# Fitting an antibody Fv to a putative quinol monooxygenase

The target is a putative quinol monooxygenase from Exiguobacterium. The site is mostly helical, with a few loop residues alongside.

Target sequence: MKMYALIGKLVTRSGNRDKLVSILSEAAKEVGGIAGCEAYRVHVSLDEPDTVFVYEVWKSEETHQASLTIPEVKAYIDQARPILENVERIATLELRS

Starting antibody Fv: VH: DVQLQESGPSLVKPSQTLSLTCSVTGDIKYSYHWSWIRKFPGNRLEYMGYVDYNGGTGYNPSLKSRISITRDTSKNQYYLDLNSVTTEDTATYYCANLSVGYWGQGTLVTVSA VL: DIVLTQSPATLSVTPGNSVSLSCRASQSVGYLLHWYQQKSHESPRLLIKFEDILESGIPSRFSGSGSGTDFTLSINSVETEDFGMYFCQQSFGDSYTFGGGTKLEIK

Structure prediction before any mutation:
Amino acid sequence: MKMYALIGKLVTRSGNRDKLVSILSEAAKEVGGIAGCEAYRVHVSLDEPDTVFVYEVWKSEETHQASLTIPEVKAYIDQARPILENVERIATLELRS
Amino acid sequence: DVQLQESGPSLVKPSQTLSLTCSVTGDIKYSYHWSWIRKFPGNRLEYMGYVDYNGGTGYNPSLKSRISITRDTSKNQYYLDLNSVTTEDTATYYCANLSVGYWGQGTLVTVSA
Amino acid sequence: DIVLTQSPATLSVTPGNSVSLSCRASQSVGYLLHWYQQKSHESPRLLIKFEDILESGIPSRFSGSGSGTDFTLSINSVETEDFGMYFCQQSFGDSYTFGGGTKLEIK
Repeated sequence: MKMYALIGKLVTRSGNRDKLVSILSEAAKEVGGIAGCEAYRVHVSLDEPDTVFVYEVWKSEETHQASLTIPEVKAYIDQARPILENVERIATLELRS
Repeated sequence: DVQLQESGPSLVKPSQTLSLTCSVTGDIKYSYHWSWIRKFPGNRLEYMGYVDYNGGTGYNPSLKSRISITRDTSKNQYYLDLNSVTTEDTATYYCANLSVGYWGQGTLVTVSA
Repeated sequence: DIVLTQSPATLSVTPGNSVSLSCRASQSVGYLLHWYQQKSHESPRLLIKFEDILESGIPSRFSGSGSGTDFTLSINSVETEDFGMYFCQQSFGDSYTFGGGTKLEIK
């Protein structure tokens, strides 16, 4: 079974990048051990001051979709929403190595 | 909705083990951190520790030699054992999921001879 | 451990006035600072996470500010239902800690 990966681009309202990083970092710590989540890595853009990228690896697309209904995941999404301008899935990927 | 309820003895003698159960209702199919917190007389809160879905734990260093937090996934129950209690362990004990802000109603445990 | 020092310990206020509650951390916690309310005979209620993000259902008269080591919870136009204990909590360290609390009481 081939693992499902994705890269998300999150653009914050001006000046909120570090707060988004804090939210995502706590989320990674608290829920990164969820069954089916193999990696969850938060990156700040070196080119765009309000942009964050997240690289995620899941055992399957289904496990990623199921994670979105988990109460803790919903809570972190809701906490991030007020500081976000845009969220875009910029790649969906199949892990080969 | 998720609801948390603490249960166990309200009175424990010094040197005994305090054992409490957190019963969780609602949909909890996924891995979460389930924590124990206590409130002392005088309103001070102390984070005690957690257990996650995989049985991993993290404990307050001041309690690490006496504390054990475990789970029974089949019963949706989370357990606190605190060994060798003294009167200083008298407190209201809460179970909680701090990520979503769910707290039990709390249970007062008095440690007295 | 990261020590959180809340001040003042007690704050007396007439309803309708505004107040600010302070929480100071012994080292930087970034934005990993959260605020709880606890009324008598109730469980703690999460008000604000991540310095200034209001939880669903919390009135907009509550707001947070700060970062790093110095944080403030503000209540604009205090209502009678707001009296009780207020705690800050950090989630930066290996073990979470709470502040000593501020009691908000009627003047």

Numbering is sequential along each chain, and antibody residues carry the prefix VH or VL. One stretch of the site presents Asp18, Lys19, Ser22, Ile23, Glu26, Lys29 and Glu30, followed by a loop containing Gly33 and Ile34. Another presents Ile70, Pro71, Glu72, Tyr76 and Gln79. All structures and outcomes here come from computation rather than measurement.

## The VL loops and the Ser22 helix

If we introduce VL L32N, does binding go down? No, it is predicted to go up. The leucine only rests against target Ser22, whereas the similarly sized asparagine hydrogen-bonds to both Ser22 and Glu26. An amide probably suits these polar neighbours better than a hydrocarbon does. Elsewhere, VH His33 gains a backbone hydrogen bond to target Glu72, and VL Glu55 loses its bond to target Gln79. This mutant becomes the current lead.

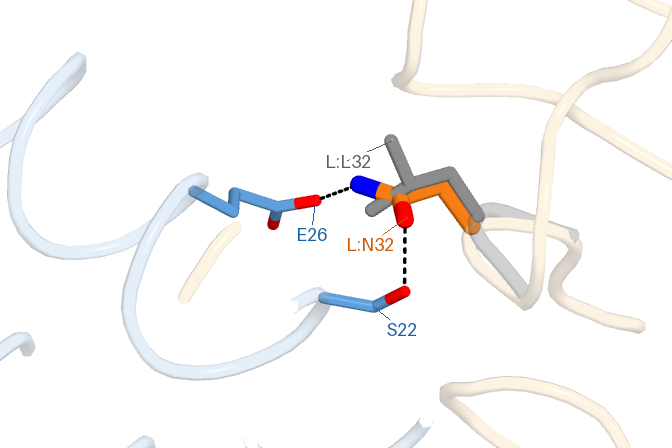
VL L32N beside target Ser22 and Glu26, with the old side chain gray, the new one orange and target residues blue. Here and below, any dashes link polar atoms that lie close in one sampled model; the text goes by what most predictions agree on, which may be fewer bonds.

How is the thermodynamic favourability of binding affected by VL Y31L with VL F50Y? It falls sharply in the prediction. In the current lead, VL Tyr31 lies against target Asp18 and Lys19, while VL Phe50 spans target Ser22, Ile23, Glu26, Tyr76 and Gln79. The mutant cannot be placed reliably, so its contacts are unknown and neither substitution can be singled out.

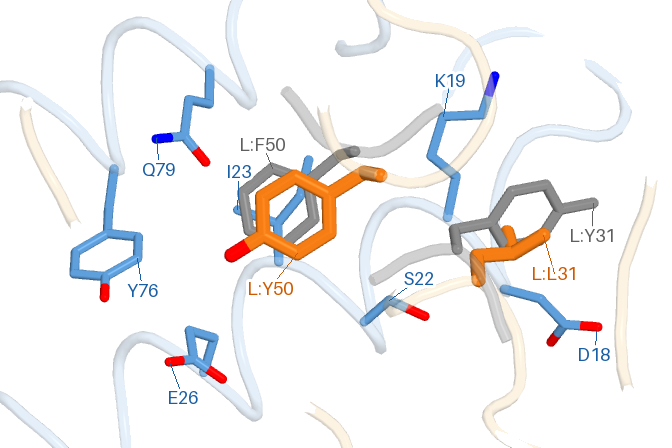
VL Y31L and VL F50Y with target Asp18, Lys19, Ile23, Glu26, Tyr76 and Gln79.

## VH CDR1 and the Pro71 region

Should we worry that VH Y30K with VH Y32E might wreck binding? Yes, it is predicted to worsen greatly. Both tyrosines lean on target Ile70, and VH Tyr32 also meets target Ile34 and bonds through its backbone to Glu72. Charged side chains may be poor partners for those isoleucines, though the mutant gives no trustworthy arrangement to check.

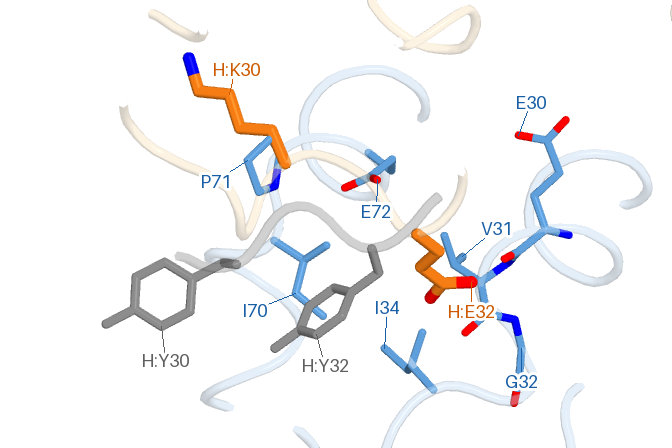
VH Y30K and VH Y32E laid onto the current lead's pose, near target Ile34, Ile70 and Glu72.

What is the verdict on VH S31Y? Neutral, by prediction. The serine only grazes target Pro71 and Glu72, and the tyrosine settles against both. However, VH Tyr30 loses its packing against target Ile70, which may cancel the gain. The current lead stays.

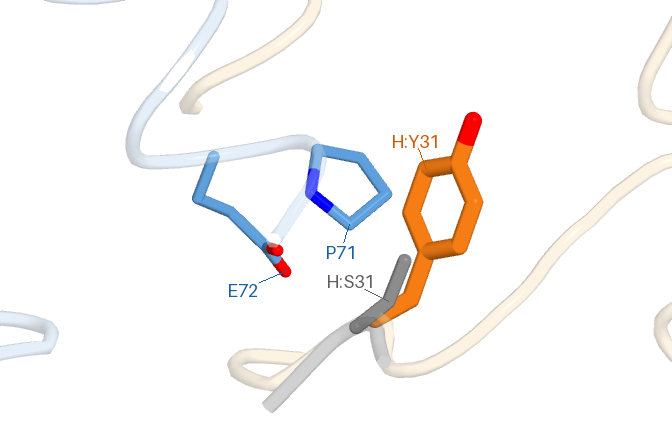
VH S31Y beside target Pro71 and Glu72.

## Along the helix from Asp18 to Glu30

Does VH Y53I with VL Y96K represent an improvement? Yes, predicted binding improves. VL Lys96 turns the tyrosine's hydrogen bond with target Glu30 into a salt bridge, although it approaches the like charge of target Lys29. VH Tyr53 packs against target Ala35, whereas the isoleucine just brushes Gly33. A backbone hydrogen bond to target Lys29 also passes from VL Ser91 to VL Phe92. The salt bridge is a plausible cause, but neither substitution is tested alone. Both enter the current lead.

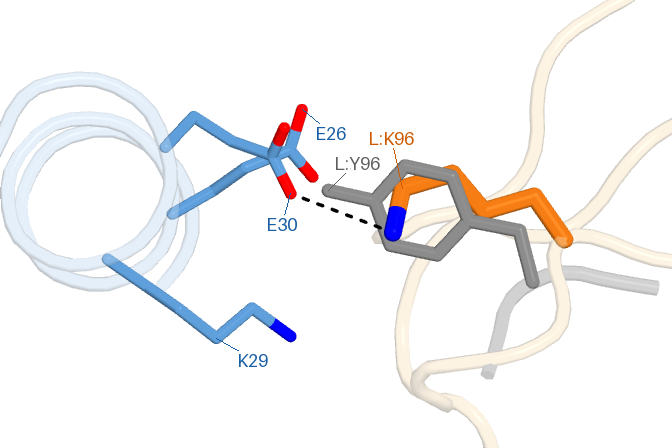
VL Y96K with target Glu26, Lys29 and Glu30.

Does VL Y31F strengthen binding? No, modelled binding gets much weaker. The ring that lies against target Asp18 and Lys19 loses only its hydroxyl, yet no dependable complex emerges. The contacts do not explain so large a drop.

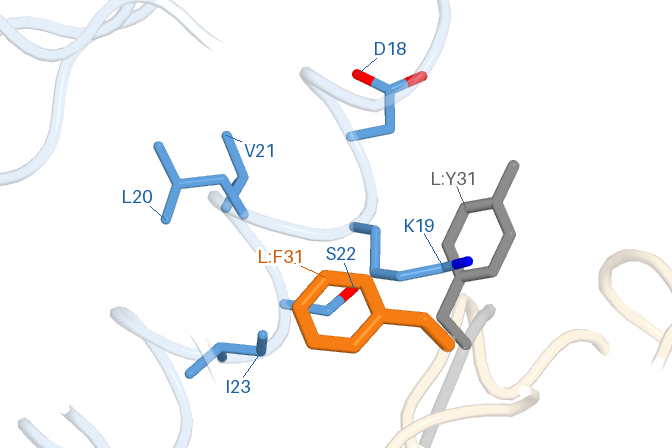
VL Y31F laid onto the current lead's pose, near target Asp18, Lys19 and Ser22.

If we introduce VH K29H and VL Y31L, does binding go down? Yes, it is predicted to drop steeply. Neither residue at VH position 29 makes lasting contact with the target. VL Leu31 keeps target Lys19 but lets go of Asp18, suggesting that it covers this patch less well than a ring. VL Glu51 also stops packing against target Lys19, and VL Phe92 loses its bond to target Lys29. The blame cannot be divided between the substitutions.

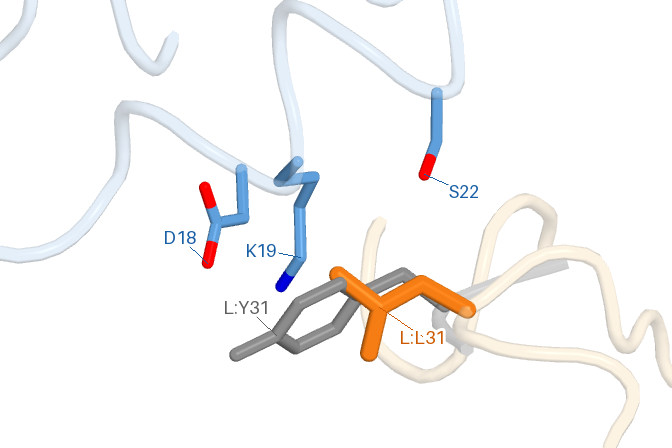
VL Y31L with target Asp18, Lys19 and Ser22.

## The CDR1 loops around Glu72 and Glu30

How does VH S31Y affect the favourability of binding now that the current lead has changed? It is essentially unaffected in the model. The ring again covers target Pro71 and Glu72, where serine only skims Glu72. VH Tyr32 trades target Ile70 for Glu30 and Glu72, and VL Ser91 regains its bond to target Lys29. These shifts seem to even out, and the mutant is set aside.

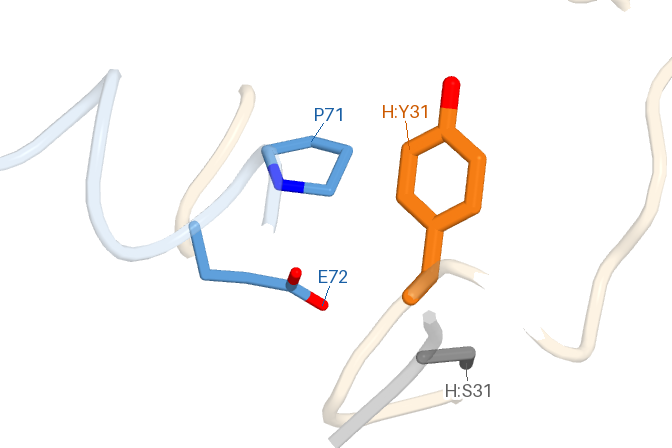
VH S31Y with target Pro71 and Glu72.

Is there reason to worry about pairing VH S31Y with VL G30R? No, the pair is expected to enhance binding. VH Tyr31 again covers target Pro71 and Glu72, while VL Arg30 just reaches target Ser22 from a position where glycine has no stable contact. Elsewhere, VH Asn54 bonds to the backbone of target Gly33, VL Phe50 meets target Ser22, and VL Ser91 bonds to target Lys29.

Since VH S31Y alone is neutral, the arginine appears to make the difference, perhaps indirectly or in concert with the tyrosine. Its own faint contact explains little. Both substitutions join the current lead.

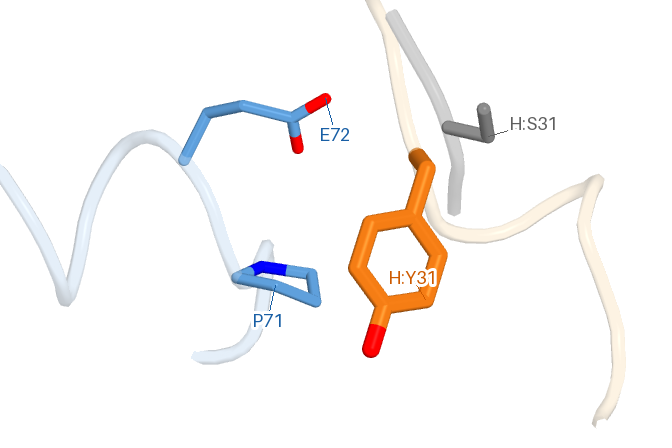
VH S31Y in the double mutant, beside target Pro71 and Glu72.

And the verdict on VH H33R? The computed effect is neutral. Histidine already packs against and hydrogen-bonds to target Glu30. Arginine keeps the packing, bonds to that residue's backbone and adds a salt bridge, while VL Phe50 slips off target Ser22. With VL Lys96 already paired to target Glu30, another positive charge may add little. Histidine stays.

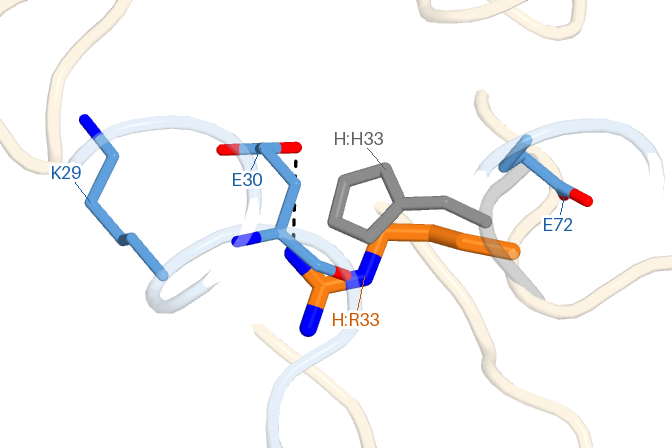
VH H33R with target Lys29, Glu30 and Glu72.

Does VH H33R with VL Y31F represent an improvement? No, predicted binding is neither better nor worse. The arginine again bridges to target Glu30, and the phenylalanine preserves the tyrosine's packing against target Asp18 and Lys19. The hydroxyl therefore seems dispensable in this setting, despite the earlier drop. Neither substitution is kept.

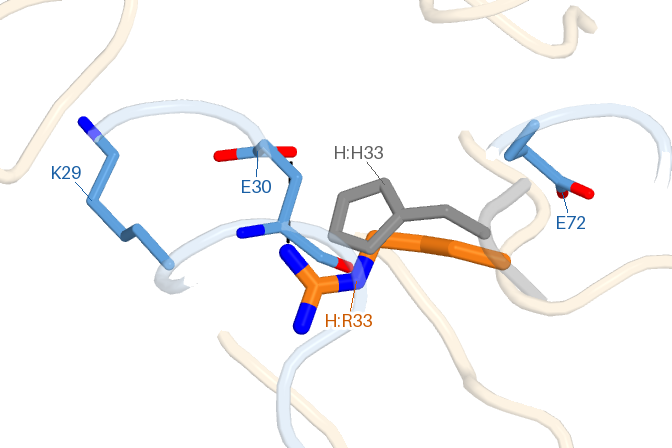
VH H33R in the double mutant, with target Lys29, Glu30 and Glu72.

## VL CDR2 between the helices

Does VL F50I strengthen binding? No, computed binding gets far weaker. Phenylalanine touches target Ser22, Ile23 and Glu26 on one helix and Tyr76 and Gln79 on the other. Isoleucine reaches only target Lys19 and Ile23. New contacts from VL Tyr31 and VL Asn32 to target Ser22 apparently cannot replace a broad ring spanning both helices.

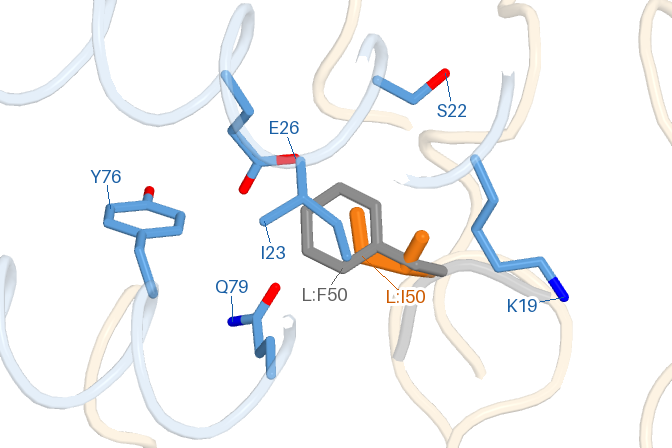
VL F50I among target Lys19, Ser22, Ile23, Glu26, Tyr76 and Gln79.

If we introduce VL Y31F and VL E51A, does binding go down? No, it is predicted to hold steady. VL Phe31 keeps target Asp18 and Lys19 and adds Ser22. Alanine gives up the glutamate's salt bridge to target Lys19, perhaps tolerably because VL Asp52 also pairs with that lysine. Meanwhile, VH Asp52 gains target Ile34, VH Tyr31 loses target Glu72, and VH Asn54 loses target Gly33. The current lead is unchanged.

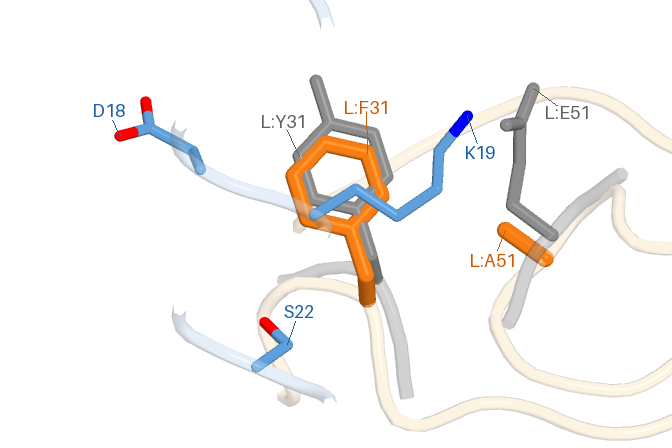
VL Y31F and VL E51A with target Asp18, Lys19 and Ser22.

## VL CDR3 and the edges of the site

How is the favourability of binding affected by VL I53Y with VL S91R? It goes down in the model. VL Ile53 touches target Lys19 and Gln79, whereas tyrosine lies along Asp78, Gln79 and Pro82. VL Arg91 replaces serine's hydrogen bonds to target Glu26 and Lys29 with salt bridges to Glu26 and Glu30, and VH Ser99 loses its packing against target Tyr76. The extra bulk may disturb the fit, though either substitution could be responsible.

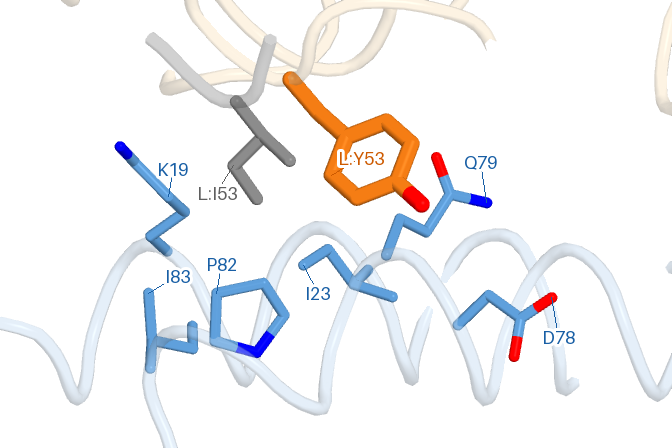
VL I53Y with target Lys19, Asp78, Gln79 and Pro82.

Should we worry about VH Y30T with VL K96Y? Yes, binding is predicted to worsen greatly. VH Tyr30 only skims target Ile70, Pro71 and Glu72, while VL Lys96 bridges to target Glu30. The mutant finds no reliable placement. Losing the bridge may matter, but earlier designs form a complex with VL Tyr96, so that is unlikely to be the whole explanation.

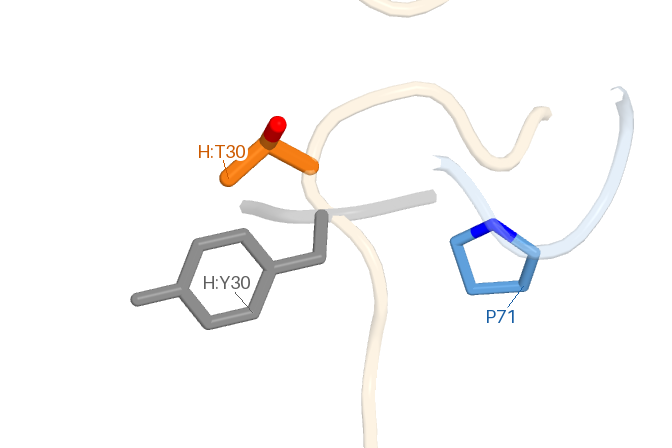
VH Y30T laid onto the current lead's pose, near target Pro71.

## The whole interface

The best design carries VH S31Y and Y53I together with VL G30R, L32N and Y96K. It is predicted to bind far better than the start, with a confidently modelled interface.

Final sequence: VH: DVQLQESGPSLVKPSQTLSLTCSVTGDIKYYYHWSWIRKFPGNRLEYMGYVDINGGTGYNPSLKSRISITRDTSKNQYYLDLNSVTTEDTATYYCANLSVGYWGQGTLVTVSA VL: DIVLTQSPATLSVTPGNSVSLSCRASQSVRYNLHWYQQKSHESPRLLIKFEDILESGIPSRFSGSGSGTDFTLSINSVETEDFGMYFCQQSFGDSKTFGGGTKLEIK

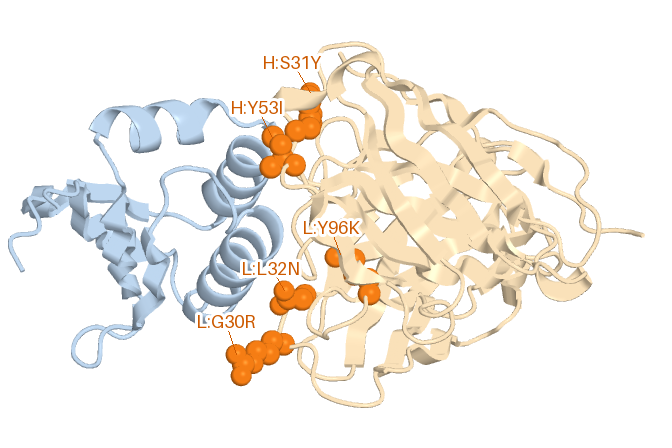
The final complex, with the target pale blue, the binder pale orange and side chains that differ from the start as orange spheres.

So what does this target want from a binder? The predictions favor polar partners along the Ser22 helix: an amide at VL 32 for target Ser22 and Glu26, a small hydrogen-bonding residue at VL 91, and a donor at VH 33 for target Glu30, probably helped by lysine at VL 96. Target Lys19 pairs with acids at VL 51 and 52, of which the first seems expendable.

They also favor aromatic packing, most clearly from VL Phe50 across both helices. Tyrosine is safest at VL 31, where phenylalanine is tolerated only in some settings. VH Tyr32 covers the target's Gly33 loop, while VH Tyr31, Asn97, Ser99 and Val100 gather around target Glu72.

The predictions argue against isoleucine at VL 50. From paired substitutions only, they also discourage leucine at VL 31, charges at VH 30 and 32, added bulk at VL 53 and 91, and VH Thr30 combined with VL Tyr96. An extra contact or salt bridge does not by itself ensure better predicted binding.